# A helical minibinder against a Burkholderiales plastocyanin-like protein

Target, a plastocyanin-like domain-containing protein: MPAMASKPQGQTMPTPADPGNPASVGGPGAASAVSQTIRILADDKMRFSPDVVHVKPGETVRIVVVNQGQMRHELTIGVQSELVEHAKMMAAMPDMPNGEEPNMVAVAPQGRGELIWRFGQPGTVPFACTMPGHMQAGMIGRFIVD

Starting binder: GREDEDAAARAMLELAIAYLRRRWARGRISFRRAIAILRLLARLARSRLPDNPELYERILKKIEELRREIEEDERRR

Predicted complex (target, then binder):
């Protein structure tokens, strides 16, 4: 077996605050593995209700987002630096296609959508609305994995 | 001026290309969406750099490099 590498040696330094650590926030889950369904309301006062949700390690959760407002809203899961980066890109390129990403659900005014997410190890998993200006106005929340 | 506009367009396009590469590597964007964004970036490069074919071609090269990476990764999934 000529190419058996013993392990990656960390040949490149990770960039500071690399938001790509999948163990810290989880990943897309299978519908067949869902153990609970939760509802999060989004509104035009730039709030999620609830904005703190407790889940168990390893749990797959169906997250139903209900938009009670007249503005488009999103729920995006990611590490804080990812959420900030995405919000900046949305502001810079408002016509960029969105809404089909594995870590987000976009919800039209008065509509609903869902995201199925498998949580990992204990910790905090941030989420936000990354529509331009909404995160800055406080449209944020978190899952507590415990 | 036009030089300033070209510099701003280059900066925006390069930032968007780098951002898309990171989202793809992290599994934060679908194949279909990533291809749609690459098409958008190519259109923006053409419209924002109408009188700078050298810079336009450099940007297109970066877009095509990323497209090949994404298509190859998708074949492996």
């Amino acid at each position: 077996m000529p190419a058996m590498a013993s392990k990656p040696q960390g040949q490149t330094m990770p960039t500071p605050a690399d938001p790509g650590n999948p163990a810290s926030v989880g990943g897309p889950g299978a519908a067949s593995a869902v153990s609970q369904t939760i509802r999060i309301l989004a509104d035009d006062k730039m709030r999620f209700s609830p904005d703190v949700v407790h889940v168990k390690p390893g749990e797959t959760v169906r997250i139903v987002v209900v938009n009670q407002g007249q503005m488009r809203h999103e729920l995006t899961i990611g590490v804080q630096s990812e959420l900030v980066e995405h919000a900046k890109m949305m502001a810079a390129m408002p016509d960029m296609p969105n809404g089909e990403e594995p870590n987000m659900v976009a919800v039209a005014p008065q509509g609903r959508g869902e995201l199925i997410w498998r949580f990992g190890q204990p910790g905090t998993v941030p989420f936000a609305c990354t529509m331009p200006g909404h995160m800055q106005a406080g449209m944020i929340g978190r899952f507590i994995v415990d | 001026g036009r030089e300033d506009e070209d510099a701003a367009a280059r900066a925006m396009l390069e930032l968007a290309i780098a951002y898309l590469r990171r989202r793809w590597a992290r599994g934060r964007i679908s194949f279909r969406r990533a291809i749609a964004i690459l098409r958008l970036l190519a259109r923006l490069a053409r419209s924002r750099l109408p009188d700078n074919p050298e810079l336009y071609e450099r940007i297109l090269k970066k877009i095509e490099e990323l497209r090949r990476e994404i298509e190859e990764d998708e074949r492996r999934r």

The target's site combined a helical stretch (Glu82, Glu85, His86, Met89, Ala92) with a loop running from Met93 to Asn103, so it offered both acidic and greasy side chains. The 77-residue binder faced it with two helices and their connecting loop. Residues numbered above 77 belong to the target, and lower numbers to the binder unless stated otherwise.

All structures and binding outcomes here were computed, and none was measured in an assay. Each mutant was built on the baseline, the best design up to that point, and compared with it.

## The first helix and the connecting loop

The first mutant was Tyr19Ser+Arg22Ile. On the first helix, Tyr19 had lain against Glu85, His86 and Met89 and hydrogen-bonded to His86, while Arg22 had formed a salt bridge with Glu85. Carrying both changes, the binder was predicted to bind far worse than the baseline, and no reliable complex emerged. Losing a ring and a charge together probably stripped this face of its grip, though their shares could not be separated.

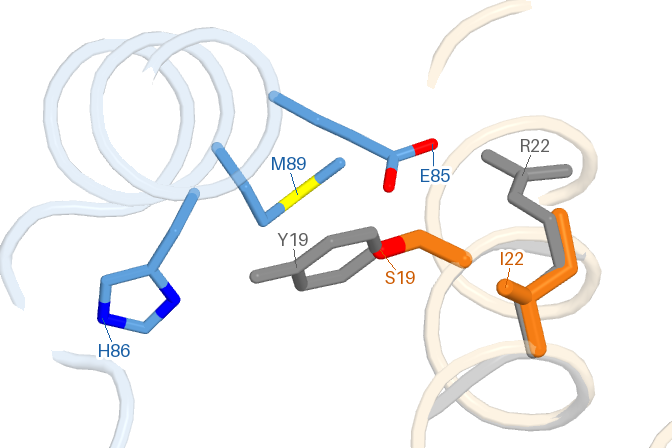
Tyr19Ser+Arg22Ile laid onto the earlier pose near target Glu85, His86 and Met89, with old side chains gray, new ones orange and target residues blue. Dashes in these pictures mark polar contacts in a single prediction; the discussion ignores those that don't recur across predictions.

In Ala16Lys+Arg28Gln, the original alanine had grazed Met89 and Met93, and the loop arginine had paired with Glu82 and rested on Asn103. Adding these changes was expected to weaken binding. The mutant's placement was uncertain. A lysine crowded against methionines or the loss of the arginine could each have been responsible.

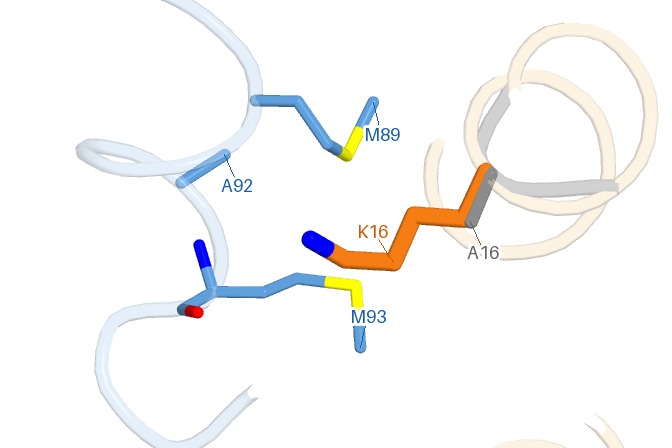
Ala16Lys laid onto the earlier pose beside target Met89, Ala92 and Met93.

Ile29Val+Arg32Met altered a loop residue that had brushed Glu101 and Pro102 and a second-helix residue with no lasting target contact. This mutant was predicted to bind about as well as the baseline and was not kept. Val29 remained marginal, Met32 found no steady partner, and Leu40 picked up Pro97. Neither changed position seemed to bear much load.

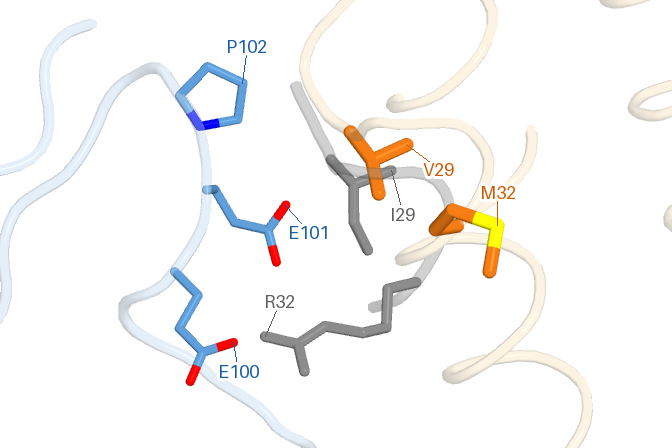
Ile29Val+Arg32Met near target Glu100, Glu101 and Pro102.

Ile29Ala trimmed the same lightly touching isoleucine further. With it in the sequence, predicted affinity was higher, and the mutant became the baseline. Ala29 made no steady contact, Tyr19 gained Met96, and Arg33 stopped packing on Glu100. A smaller residue may have let the helices settle differently, but the contacts gave no clear explanation.

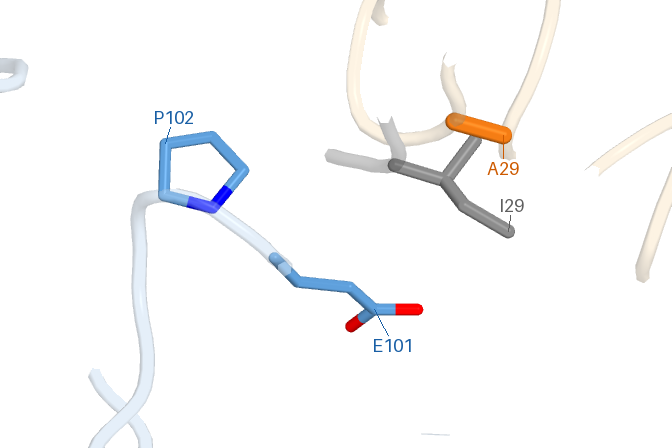
Ile29Ala beside target Glu101 and Pro102.

Arg28Lys kept the charge of a residue that had packed against Glu82 and Asn103 and bridged to Glu82. Carrying it, the binder was modelled as binding far worse, with no dependable pose. Charge alone was apparently insufficient here, perhaps because arginine's flat guanidinium group offers more packing surface and more hydrogen-bond donors than lysine's amine.

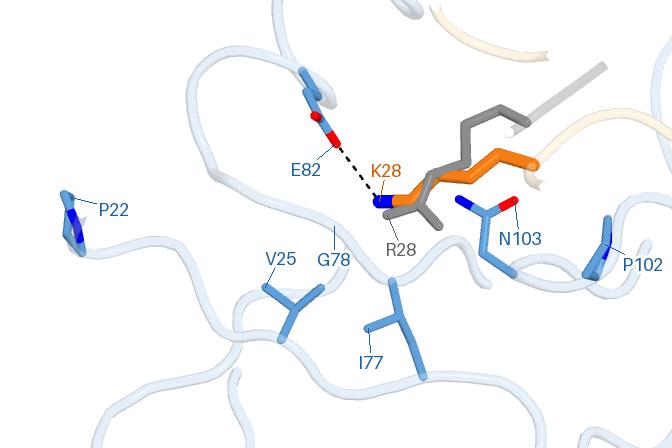
Arg28Lys among target Pro22, Val25, Glu82, Pro102 and Asn103.

Tyr19Phe removed the hydroxyl from a ring that had touched Glu85, His86, Met89 and Met96 and hydrogen-bonded to His86. The change was expected to make binding weaker. Phe19 kept the packing but lost the hydrogen bond, while Arg23 gained one to Asn103. The hydroxyl therefore seemed useful in this particular background.

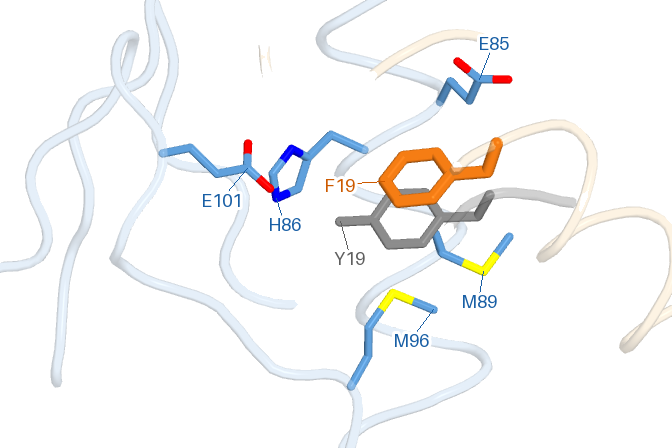
Tyr19Phe with target Glu85, His86, Met89 and Met96.

## The methionine patch and the acidic rim

Leu40Phe enlarged a second-helix residue that had rested on Met96. The mutant was predicted to bind more tightly and became the baseline. Phe40 spread across Asp95, Met96 and Pro97. Elsewhere, Ala16, Arg26 and Arg33 gained packing on Met93, Glu82 and Glu100 respectively, although Arg33 lost a hydrogen bond to the Pro97 backbone. The broad ring probably covered this loop better than leucine had.

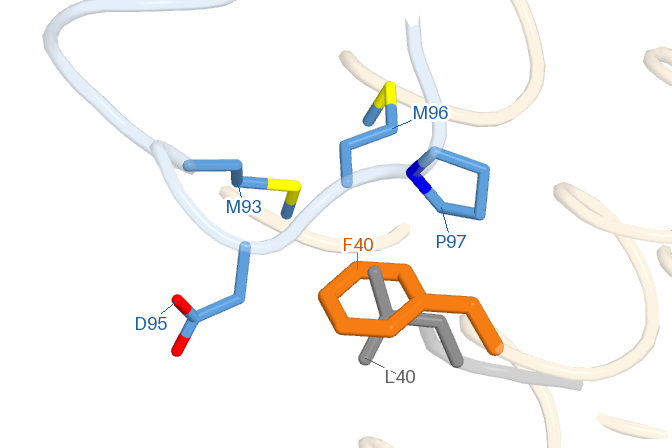
Leu40Phe against target Met93, Asp95, Met96 and Pro97.

Leu15Ile reshaped a first-helix side chain that by then only skimmed Met89. With isoleucine in place, computed affinity was essentially unchanged, and the baseline stayed. Ile15 touched Met89 just as lightly, suggesting that branching mattered little at this edge.

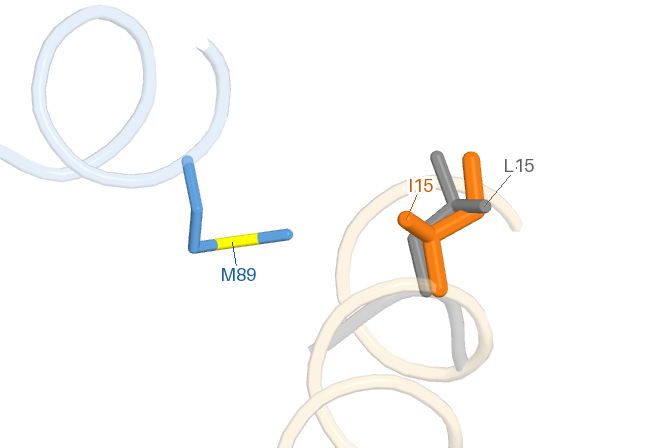
Leu15Ile beside target Met89.

Gly27Trp put a large ring where the binder's loop had scarcely reached Pro102. Carrying it, the binder was predicted to bind like the baseline, so it was set aside. Trp27 lay against Pro102, Asn103 and Trp117, and Phe40 reached Met93. However, the Arg26–Glu85 and Arg28–Glu82 salt bridges disappeared, and Arg26 took over Arg28's hydrogen bond to the backbone of target Pro22. Gains and losses may have cancelled.

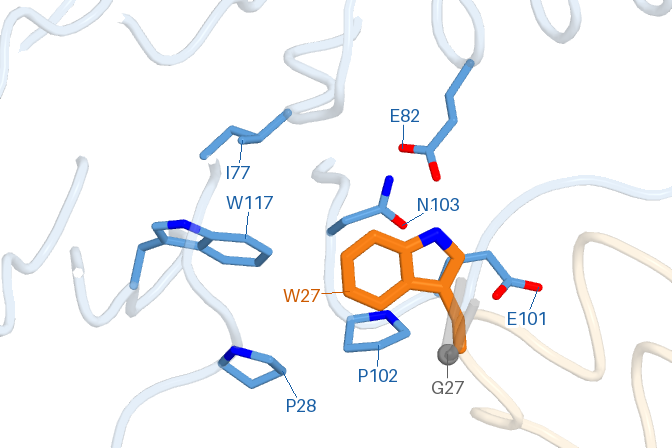
Gly27Trp near target Glu82, Pro102, Asn103 and Trp117.

Arg26Met+Arg28Lys replaced neighboring arginines. Arg26 had touched target Pro22 and Glu82 and bridged to Glu85, while Arg28 had engaged Glu82, Asn103 and the backbone of target Pro22. Adding the pair was expected to weaken binding. Met26 only grazed Glu82, and Lys28 held Glu82 but lost its other partners. The Arg23–Glu101 and Arg33–Glu100 salt bridges also went. A thinner polar network was the likely cause, consistent with Arg28Lys alone.

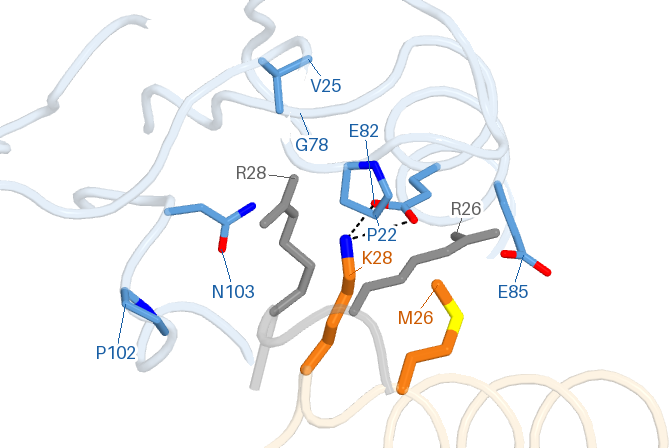
Arg26Met+Arg28Lys near target Pro22, Glu82, Glu85 and Asn103.

Phe40Arg put a charge in place of the ring covering Asp95, Met96 and Pro97. This mutant was predicted to bind far less tightly, and its position on the target could not be established. Despite the nearby Asp95, a long charged side chain was probably hard to accommodate against methionine and proline.

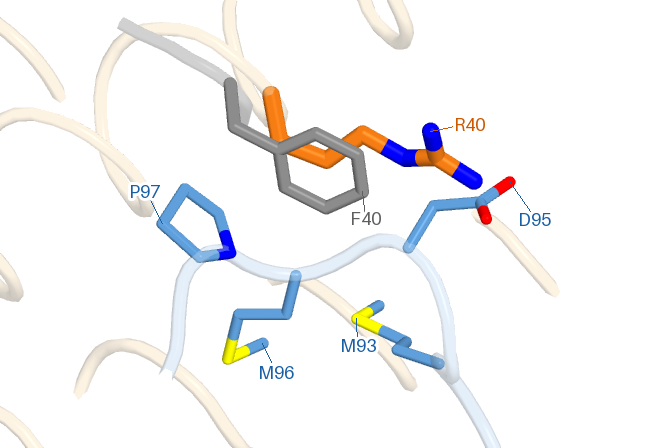
Phe40Arg laid onto the earlier pose beside target Met93, Asp95, Met96 and Pro97.

Leu44Val shortened a second-helix residue that had leaned on Met93. With valine present, predicted affinity stayed about level, and the change was not kept. Val44 hardly reached Met93, but Phe40 now packed there and may have compensated.

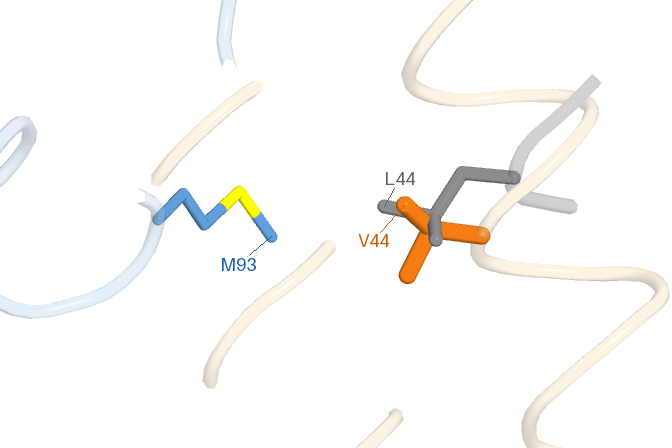
Leu44Val beside target Met93.

Arg23His changed a first-helix residue that had hydrogen-bonded to His86 and formed a salt bridge with Glu101. Carrying it, the binder was computed to bind worse. His23 packed on Glu101 and hydrogen-bonded to it, but the salt bridge and the His86 link were gone, as was Arg33's bridge to Glu100. A shorter, mostly neutral side chain probably could not serve both partners.

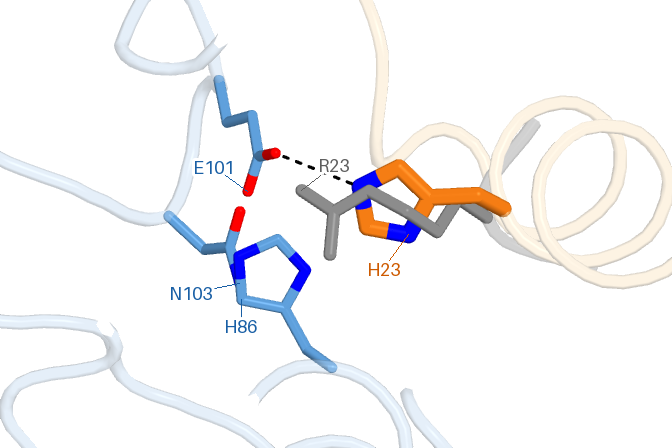
Arg23His among target His86, Glu101 and Asn103.

Ile37Leu substituted an isomer for the second-helix residue sitting on Met96 and Pro97. It was expected to make binding weaker. Leu37 touched the same residues and Phe40 gained Met93, so the contacts did not account for the drop. Isoleucine's shape may simply have fitted more closely.

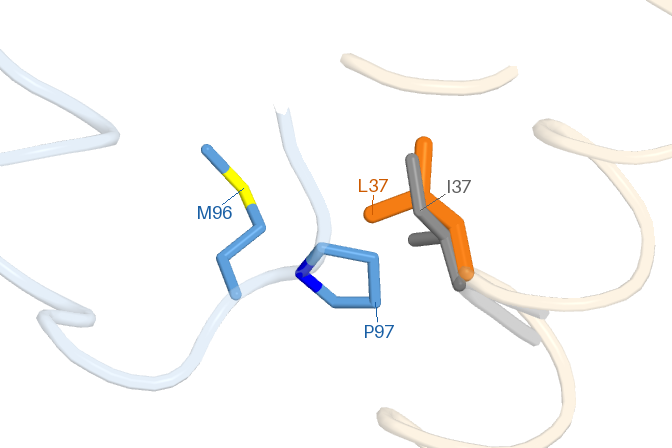
Ile37Leu against target Met96 and Pro97.

Leu15Met lengthened the side chain at the fringe of Met89. The mutant was predicted to bind as well as the baseline and was not adopted. Met15 made fuller contact with Met89, while Arg23 lost its salt bridge to Glu101. Together with Leu15Ile, this suggested a position tolerant of different hydrophobic shapes.

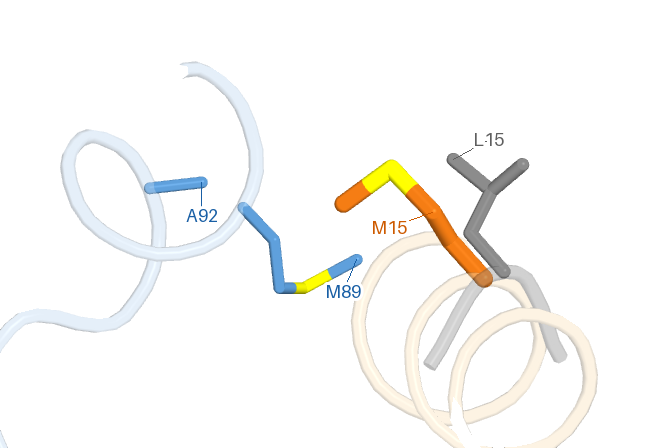
Leu15Met near target Met89 and Ala92.

## Both helices along the target's loop

Tyr19Trp+Ser30Thr+Arg33Leu spanned both helices and the loop between them. Tyr19 had packed on Glu85, His86, Met89 and Met96, with its hydrogen bond to His86, and Ser30 had brushed Glu100 through Pro102. Arg33 had lain along Pro97 and Asn98 and paired with Glu100 and Glu101. With all three changes in, predicted affinity was higher, giving a new baseline. Trp19 rested on Met89 and Met96, Thr30 on Pro102, and Leu33 on Pro97 and Glu101, while Phe40 reached Met93. Nonpolar packing apparently outweighed the lost polar bonds, but no single change could be credited.

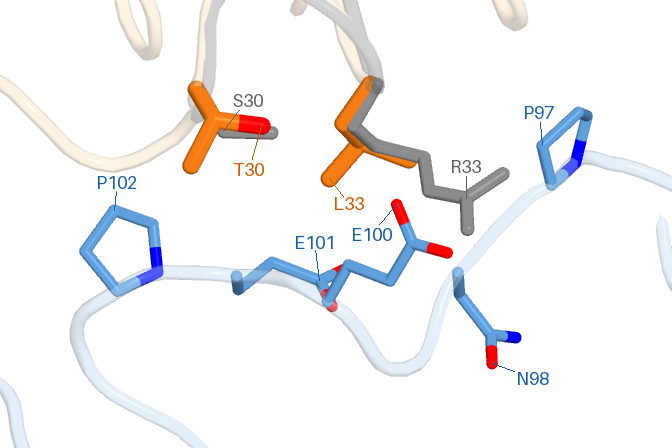
Ser30Thr+Arg33Leu along target Pro97, Asn98, Glu100, Glu101 and Pro102.

Trp19Phe shrank the ring that had contacted Met89 and Met96. Carrying it, the binder was predicted to bind like the baseline, and tryptophan stayed. Phe19 touched Glu85 and His86 as well as both methionines, while Ala16 lost Met89. Since phenylalanine had earlier trailed tyrosine, tryptophan's size was unlikely to explain the preceding gain by itself.

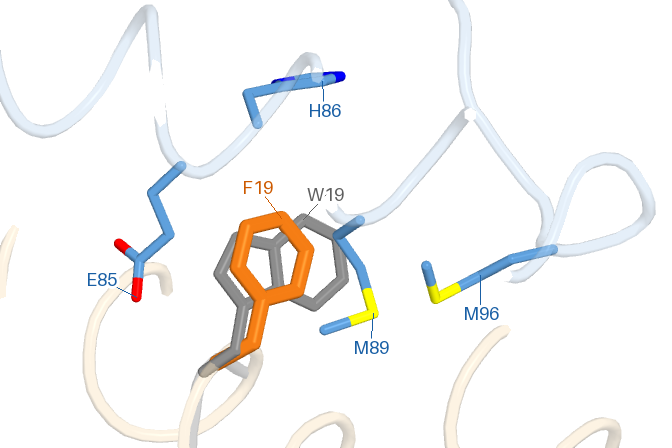
Trp19Phe with target Glu85, His86, Met89 and Met96.

Met12Leu+Arg23Lys changed a first-helix methionine that had packed on Ala92 and Met93, and the arginine that had lain against Glu101 in a salt bridge. Adding the pair was expected to tighten binding, and it became the baseline. Leu12 kept only Met93, while Lys23 retained Glu101 and also hydrogen-bonded to His86. Unlike histidine, lysine offered both reach and charge, which may have helped, although Leu12 could equally have contributed.

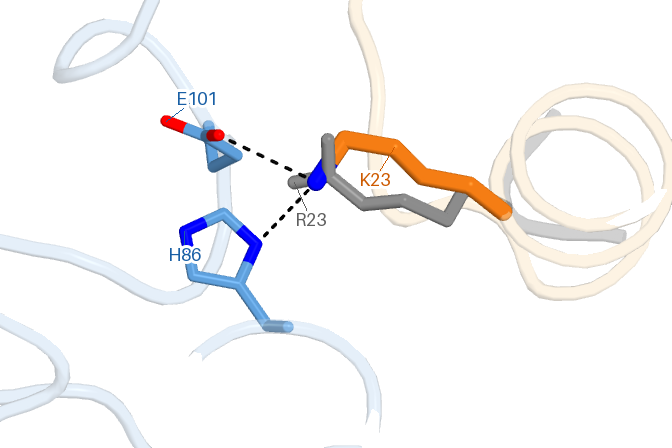
Arg23Lys with target His86 and Glu101.

Phe40Asn put a small polar residue in place of the ring spanning Met93, Asp95, Met96 and Pro97. The mutant was predicted to bind about as well as the baseline and was not kept. Asn40 touched Pro97 and hydrogen-bonded to the Asp95 backbone, while Arg28 stopped packing on Glu82. The new bond may have offset the lost surface, so an aromatic residue did not appear essential here.

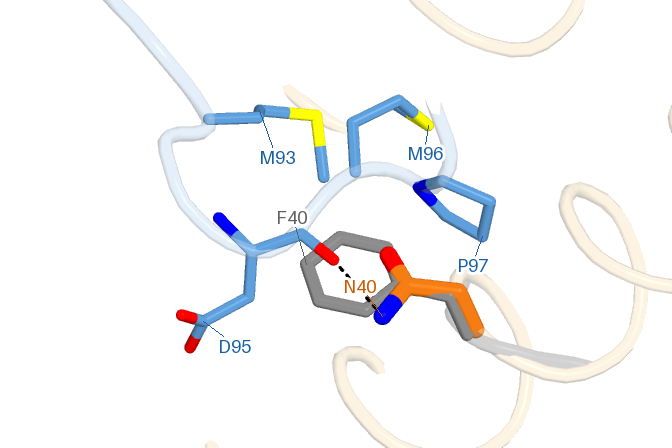
Phe40Asn beside target Met93, Asp95, Met96 and Pro97.

## The whole interface

The best design carried Met12Leu+Tyr19Trp+Arg23Lys+Ile29Ala+Ser30Thr+Arg33Leu+Leu40Phe. It was predicted to bind far better than the starting binder, with a confidently modelled interface.

Final binder: GREDEDAAARALLELAIAWLRRKWARGRATFRLAIAILRFLARLARSRLPDNPELYERILKKIEELRREIEEDERRR

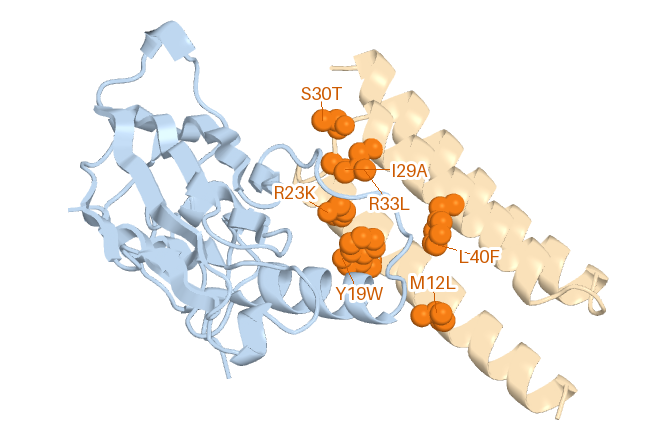
The final complex, with the target pale blue, the binder pale orange and side chains that differ from the start shown as orange spheres.

The predictions favored nonpolar cover for the target's Met89, Met93, Met96 and Pro97. On the binder, that meant an aromatic ring at 19, isoleucine rather than leucine at 37, and phenylalanine at 40, where a backbone-bonding asparagine also served. Leu12, Ala16, Leu41 and Leu44 surrounded Met93, and positions 15 and 44 tolerated other hydrophobic residues. Alanine was preferred to isoleucine at 29, while Thr30 and Leu33, facing the target's prolines, were supported only as part of a combined change.

Around this patch, the predictions favored long positive side chains facing the glutamates. Arg28 held Glu82 and the backbone of target Pro22, Arg22 and Arg26 met Glu85, Lys23 linked His86 and Glu101, and Arg32 reached Glu100 in the final model. They argued against replacing Arg28, even with lysine, and against histidine at 23 or arginine at 40. Lysine at 16, methionine at 26, and serine at 19 with isoleucine at 22 were also suspect, though each was tested only in combination.